Side-chain swaps in a minibinder against a Rho-GAP domain-containing protein

The target, a Rho-GAP domain-containing protein from Endopterygota, possibly one domain of it: MLVNRESKTGGVPGGVATGLVASSQHNIPIIIRRCVEEVERRGLDIIGLYRLCGSATKKRILREAFERNSRSVDLSPDNVPDINVITGVLKDYLRELPEPLFTKCLYQMMVDALGVCLPDDPEGNAKLMFSILDCLPRINRATLIFLMDHLALVVSASDRNKMSAQNLATALAPPLMLQTSDSITPTTATKSHDIDYQQPISVLKYLLQIWPTPKHHHSGNV

The starting design, a minibinder of 63 residues: LFSSDDDSSEEVELLRELVNNGDDEALEYSRKYLKKNAKKFSSGKKLDVIIIFQEFEERKAAQ

In silico complex, binder last:
Amino acid sequence: MLVNRESKTGGVPGGVATGLVASSQHNIPIIIRRCVEEVERRGLDIIGLYRLCGSATKKRILREAFERNSRSVDLSPDNVPDINVITGVLKDYLRELPEPLFTKCLYQMMVDALGVCLPDDPEGNAKLMFSILDCLPRINRATLIFLMDHLALVVSASDRNKMSAQNLATALAPPLMLQTSDSITPTTATKSHDIDYQQPISVLKYLLQIWPTPKHHHSGNV
Amino acid sequence: LFSSDDDSSEEVELLRELVNNGDDEALEYSRKYLKKNAKKFSSGKKLDVIIIFQEFEERKAAQ
């Protein structure tokens, strides 16, 4: 069990402010990697990234293409002109995972950690949060680091795209941390009525606030 | 009772015993104790206690 593992993890001190050596890119789900890479290719100054909605029909078509052959999906602007379809597919994929990427266990550990942060010890607070991330299964951790690196870049461009850490956490904390429903729930339902997601939003917002801004994944002069 | 490594190490072990031998009320008391006494705990000790909480939750879920 992940929680029982000693910190044989690379509990790498560099995990806080670093050029991490490998994000274990070989283990990142292809749909996640390709969607993130295309968002970064188109530019991170697009207003409302991850918050604005794309066409439900086009999202369904694109998701089905990934399920048929994830390596050959055409994400070019000619085929998928609306980036919100791509971010929407990514969000739907995260939401549909059998267990949230954070896992229920790690989400609760983060909630506990956030509750014991001290305003006058930001370095200790960050060390605690990153040490908890090291408790994730290796696959989940690599994928989460890849996503968080990307989201930190989106936040770094918030003056242009209008996606603050708060706005991004509002859009992405529920699919990353909460299971929408048990598989046996008959609820089709539905809708976003005013469910209070403040706790998961606070966790993701804090992680975004402390996350080091990475170098770009893509060989680009952007 | 124990020779003193430091005060927070002793408190981590007391919380471990309380949680491991207790029920949901003991867990809730221990969560509140950590929150109220967070200044006594280094970040490493906070992690140790949070792991104790999650080990309890995993044992309970496995029943």

The site was a largely helical patch of the target, where hydrophobic Met109, Ala113, Val116 and Leu128 lay beside acidic Asp112, with Leu118 on an adjoining loop. The binder faced it with its second and third helices. All structures were predicted, and every verdict on binding came from a calculation on the modelled interface, with nothing measured.

The first step changed binder lysine 39 to glutamate and glutamate 55 to glutamine. Lys39 had rested on target Leu118, while Glu55 had no regular partner on the target. The calculation strongly disfavored the pair relative to the starting design, and it was dropped. No reliable binding mode emerged. A negative charge near target Asp120 may have been unwelcome.

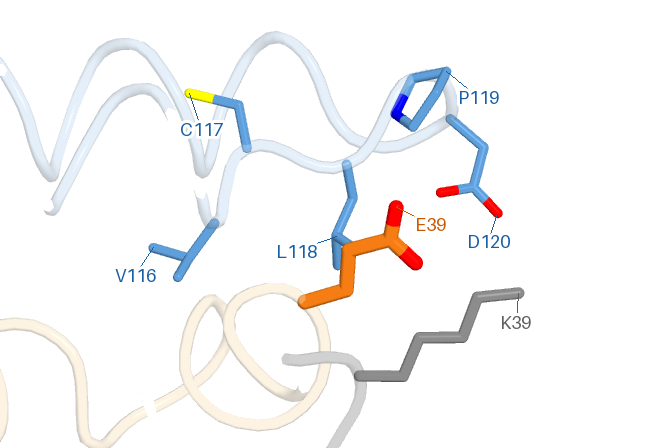
Lysine 39 to glutamate, overlaid on the earlier pose near target Leu118 and Asp120, with the old side chain gray, the new one orange and target residues blue. Dashes in these pictures mark polar contacts in a single prediction; the text follows the consensus of the predictions, so the two can differ.

Next came swaps of lysine 46 to phenylalanine and isoleucine 51 to histidine. Lys46 had lain against target Val116 and Leu128 and hydrogen-bonded to the Val116 backbone; Ile51 had grazed target Val3 and Met109. This variant was also heavily disfavored. Its placement was uncertain, but phenylalanine's side chain cannot donate that hydrogen bond, a plausible part of the cost.

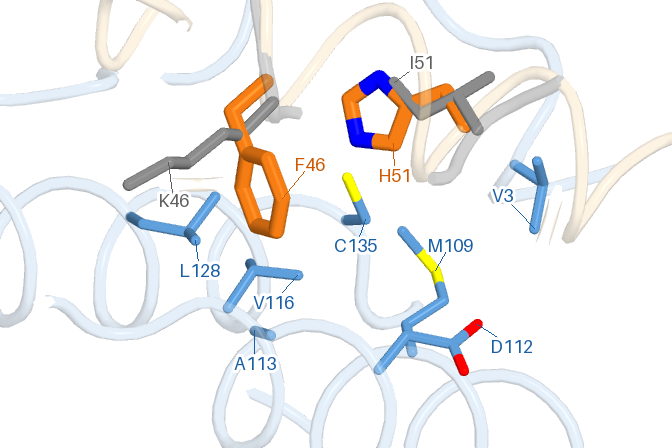
Lysine 46 to phenylalanine and isoleucine 51 to histidine, overlaid on the earlier pose near target Met109, Val116 and Leu128.

Again from the starting design, leucine 34 went to isoleucine and glutamate 58 to aspartate. The old residues had touched target Val116 and Met1, respectively. The result was strongly disfavored, and the binder had no dependable pose. Isoleucine branches closer to the backbone and aspartate has less reach, so either contact could have suffered.

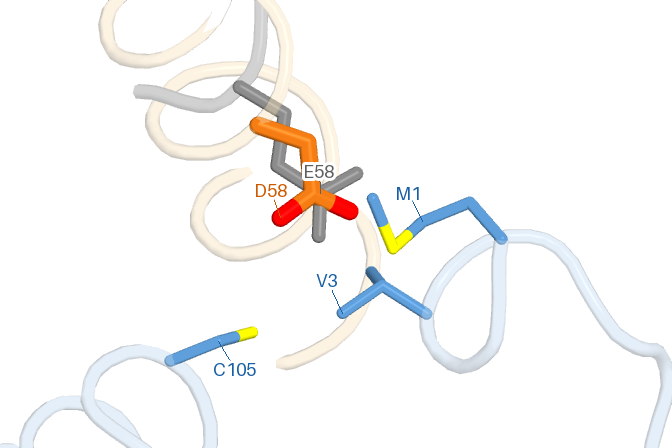
Glutamate 58 to aspartate, overlaid on the earlier pose near target Met1, Val3 and Cys105.

The fourth step changed lysine 35 to arginine and phenylalanine 56 to tyrosine. Lys35 had only brushed target Gly115 and Val116, and Phe56 had made no consistent contact. The calculation favored this variant, which became the best design so far. Arg35 now lay against both target residues, while Tyr56 stayed out of the interface. Arginine's broad, flat end probably covered the surface left open by glycine better than lysine had.

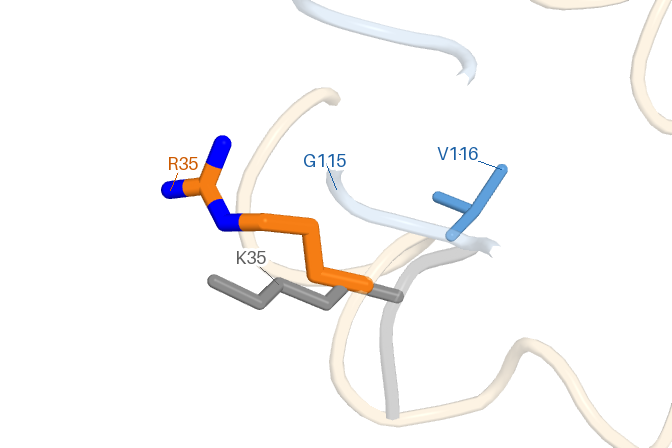
Lysine 35 to arginine, beside target Gly115 and Val116.

With both swaps carried forward, arginine 31 and alanine 61 were each changed to asparagine. Arg31 had formed a salt bridge with target Asp112; Ala61 had no lasting contact. The pair was disfavored. Asn31 scarcely reached Asp112, suggesting that a short, neutral side chain could not stand in for a long, positive one.

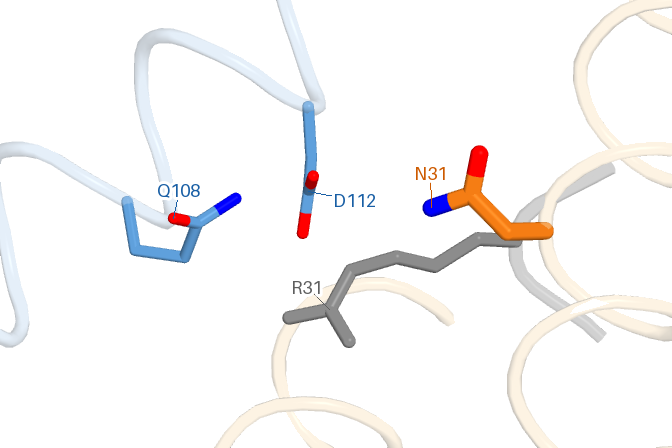
Arginine 31 to asparagine, beside target Gln108 and Asp112.

The sixth step combined arginine 35 to tyrosine with lysine 60 to methionine. Only Arg35 had engaged the target, at Gly115 and Val116. Against the best design so far, the variant was disfavored. Yet Tyr35 kept both contacts and added a hydrogen bond to target Asp112, while Met60 stayed clear. The contacts did not explain the result, though losing two positive charges may have mattered.

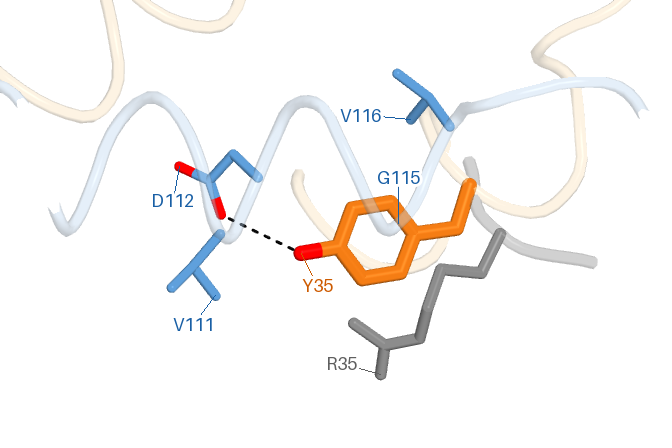
Arginine 35 to tyrosine, beside target Asp112, Gly115 and Val116.

Two charges were then reversed, arginine 35 to glutamate and lysine 46 to glutamate. Both old side chains had touched target Val116, with Lys46 bonding to its backbone. The calculation disfavored this by a wide margin and gave no trustworthy pose. Glutamate cannot donate a hydrogen bond to a backbone carbonyl, and target Asp112 may have repelled the added acids.

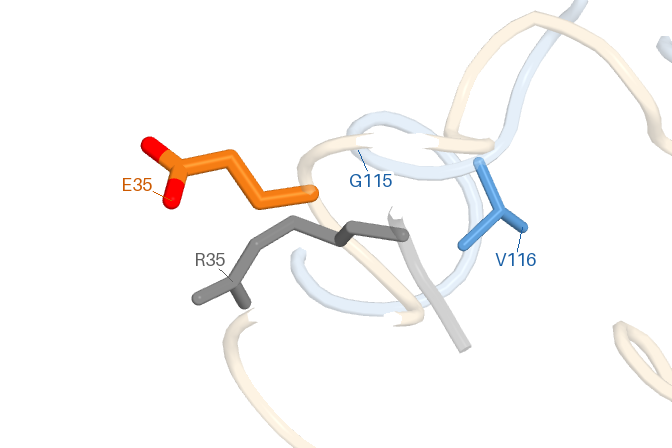
Arginine 35 to glutamate, overlaid on the earlier pose near target Gly115 and Val116.

In the eighth step, arginine 31 and leucine 34 both went to isoleucine. They had supplied the salt bridge to target Asp112 and a contact with target Val116. The combination was strongly disfavored. The binder could not be placed with confidence, perhaps because the charge pairing was gone and two β-branched residues suited the helix less well.

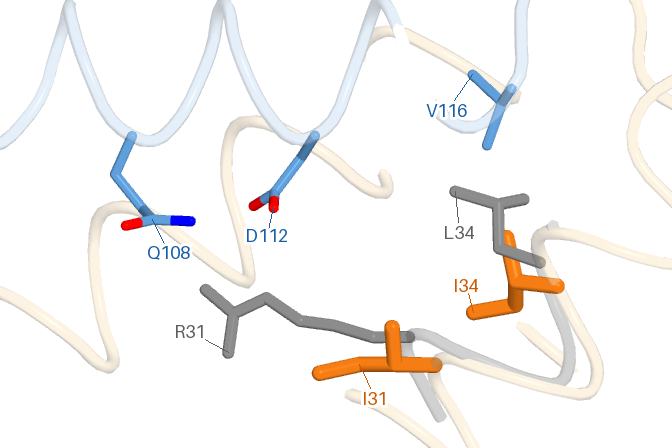
Arginine 31 to isoleucine and leucine 34 to isoleucine, with target Gln108, Asp112 and Val116.

Arginine 35 to aspartate was then paired with lysine 60 to glutamate. Arg35 had covered target Gly115 and Val116, whereas Lys60 had no stable contact. Heavily disfavored, this variant also lacked a reliable pose. Aspartate was probably too short to replace arginine, and the double charge reversal may have suited the area around target Asp112 poorly.

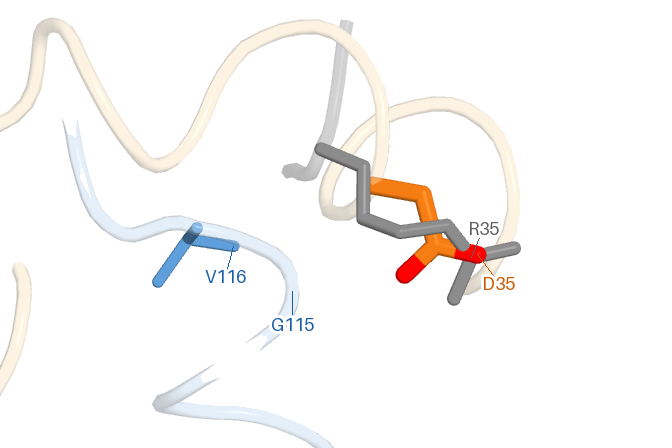
Arginine 35 to aspartate, overlaid on the earlier pose near target Gly115 and Val116.

The tenth step changed leucine 34 to isoleucine and alanine 61 to leucine. Leu34 had leaned on target Val116, and Ala61 had been outside the interface. The calculation strongly disfavored the pair and left the binding mode unresolved. Ile34 had now fared badly with three different companions, which suggested that leucine's shape mattered, although the swap was never tested alone.

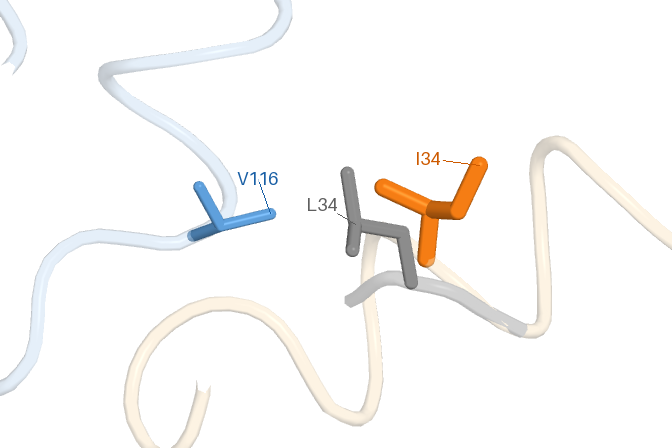
Leucine 34 to isoleucine, overlaid on the earlier pose near target Val116.

The following swaps were arginine 35 to valine and lysine 46 to histidine. Between them, the old residues had touched target Gly115, Val116 and Leu128. The variant was sharply disfavored, with no convincing placement. Both replacements were shorter and largely uncharged, and likely could not reach around Val116 in the same way.

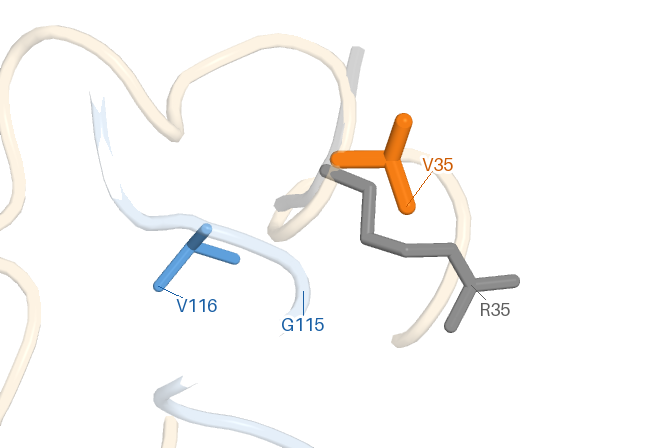
Arginine 35 to valine, overlaid on the earlier pose near target Gly115 and Val116.

The twelfth step fell in the binder's first helix: serine 8 to aspartate and leucine 14 to glutamate. Neither residue had maintained contact with the target. The pair was favored by the calculation and joined Arg35 and Tyr56 in the best design so far. The new residues made no regular contact either, so the interface offered no explanation. An effect on the binder's own fold was possible.

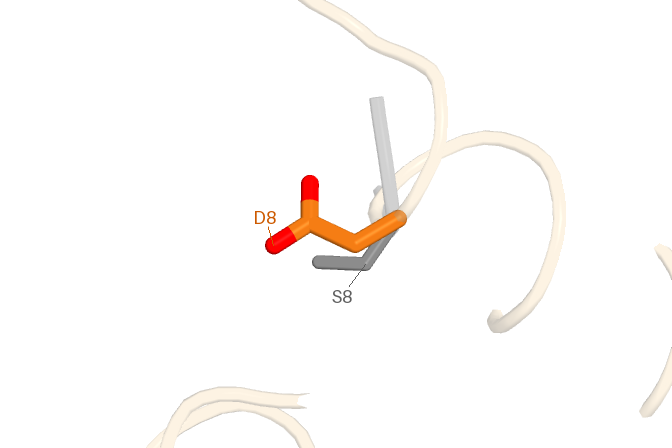
Serine 8 to aspartate, with no target residue near enough to draw.

On that new background, leucine 27 was changed to asparagine and arginine 35 back to lysine. Leu27 had no consistent target partner, while Arg35 had lain on target Gly115 and Val116. The calculation strongly disfavored the change. The binder shifted and Lys35 only skimmed those residues; Arg31 also lost its packing against target Asp112, as did Leu47 against target Leu128. This fitted a preference for arginine at 35, but Asn27 may also have unsettled the second helix.

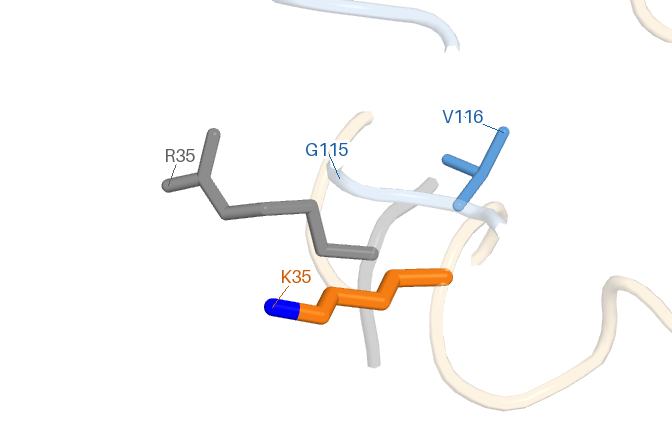
Arginine 35 to lysine, beside target Gly115 and Val116.

The fourteenth step changed isoleucine 50 to lysine and glutamine 54 to leucine. Ile50 had nestled among target Met109, Asp112, Ala113 and Leu128, and Gln54 had touched target Cys105 and Met109. These swaps were heavily disfavored, and no dependable pose was found. Burying a charge in the mostly hydrophobic center of the site was the likeliest cause, though Leu54 could have contributed.

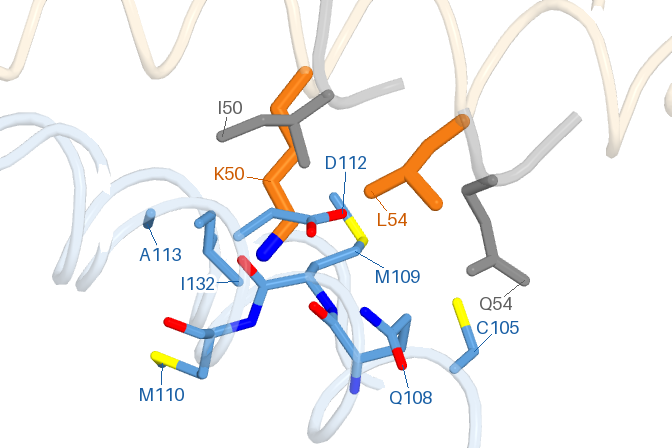
Isoleucine 50 to lysine and glutamine 54 to leucine, overlaid on the earlier pose near target Cys105, Met109, Asp112 and Ala113.

Glutamate 17 to glutamine came next, together with glutamine 54 to alanine. Glu17 had been outside the interface, and Gln54 had met target Cys105 and Met109. Favored by the calculation, both swaps entered the best design so far. Ala54 kept only the Met109 contact, and Gln17 gained none. Alanine may have steadied the helix and avoided burying a polar group, but its share could not be separated from that of Gln17.

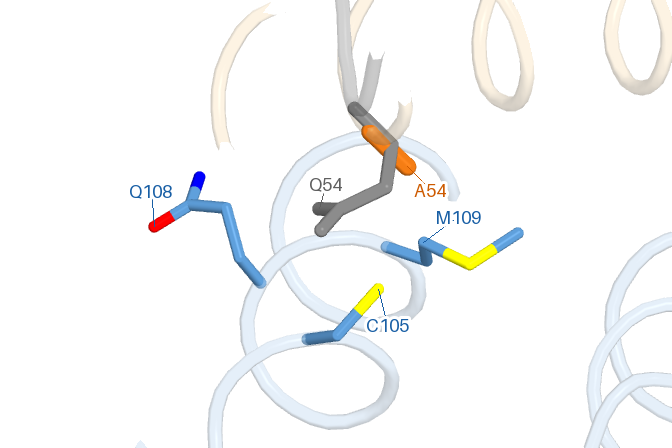
Glutamine 54 to alanine, beside target Cys105, Gln108 and Met109.

From there, leucine 34 went to methionine and glutamate 55 to aspartate. Leu34 had sat against target Val116, while Glu55 had no persistent contact. The variant was strongly disfavored and its pose uncertain. Flexible methionine may have matched Val116 less well than leucine, and aspartate, a poor helix former, may have weakened the third helix.

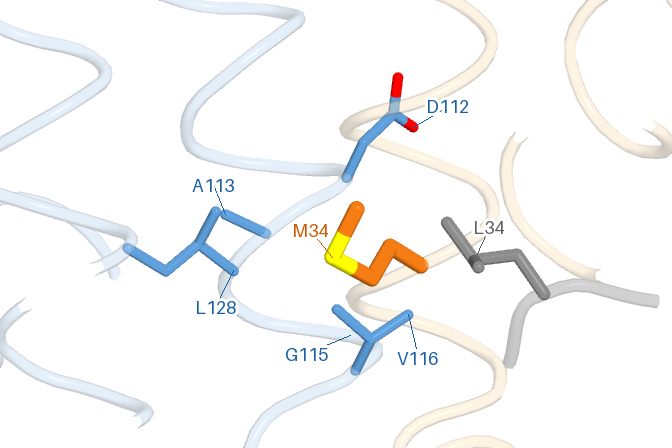
Leucine 34 to methionine, overlaid on the earlier pose near target Asp112, Val116 and Leu128.

The seventeenth step changed arginine 31 to leucine and lysine 39 to glutamine. Arg31 had touched target Gln108 and formed its salt bridge with Asp112; Lys39 had rested on target Leu118. By a large margin, the calculation disfavored the pair. In a shifted pose, Leu31 touched target Asp112 and Val116, and Gln39 just grazed target Lys127. Arg35 came away from target Gly115, and Leu47 from target Leu128. Nonpolar contact apparently did not replace the salt bridge and loop contact in positioning the binder.

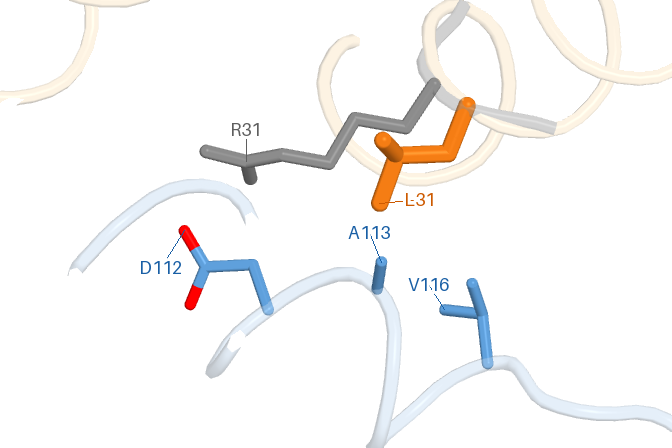
Arginine 31 to leucine, with the old binder overlaid on the new pose near target Asp112, Ala113 and Val116.

Lysine 46 to isoleucine was then combined with glutamate 55 to histidine. Lys46 had contacted target Val116 and Leu128, and Glu55 had remained outside the interface. This too was strongly disfavored, with no reliable placement. Every variant lacking Lys46 had fared this way, pointing to its reach and its hydrogen bond to the Val116 backbone, although each carried a second swap.

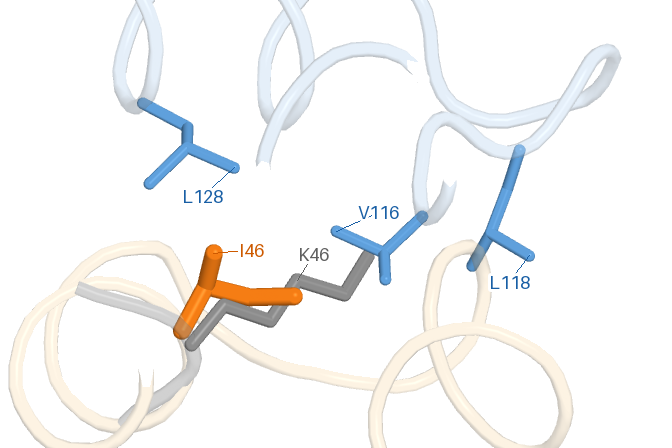
Lysine 46 to isoleucine, overlaid on the earlier pose near target Val116, Leu118 and Leu128.

The best design overall came from the fifteenth step: LFSSDDDDSEEVEELRQLVNNGDDEALEYSRKYLRKNAKKFSSGKKLDVIIIFAEYEERKAAQ

It differed from the start by Asp8, Glu14, Gln17, Arg35, Ala54 and Tyr56. The calculation strongly favored it over the starting design, and its interface was predicted with confidence.

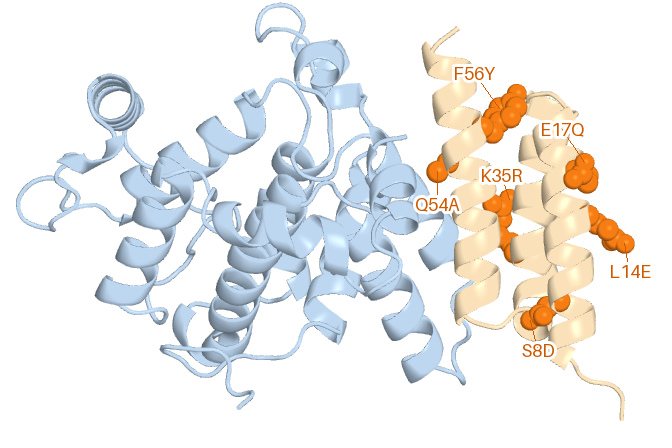
The whole final complex, with the target pale blue, the binder pale orange and side chains that differ from the start as orange spheres.

Because swaps came in pairs, the preferences at single positions remained inferences. The predictions favored a nonpolar center on the binder: Ile50 among target Met109, Ala113 and Leu128, Leu47 on target Leu128, Leu34 and Ala38 on target Val116, and a small Ala54 beside target Met109. Around it they favored long, positive side chains: Arg31 paired with target Asp112, Arg35 over target Gly115 and Val116, Lys39 on target Leu118, and Lys46 bonded to the target's Val116 backbone. They argued against acids at binder positions 35, 39 and 46, short or neutral replacements for those four basic residues, isoleucine or methionine at 34, and a buried lysine at 50.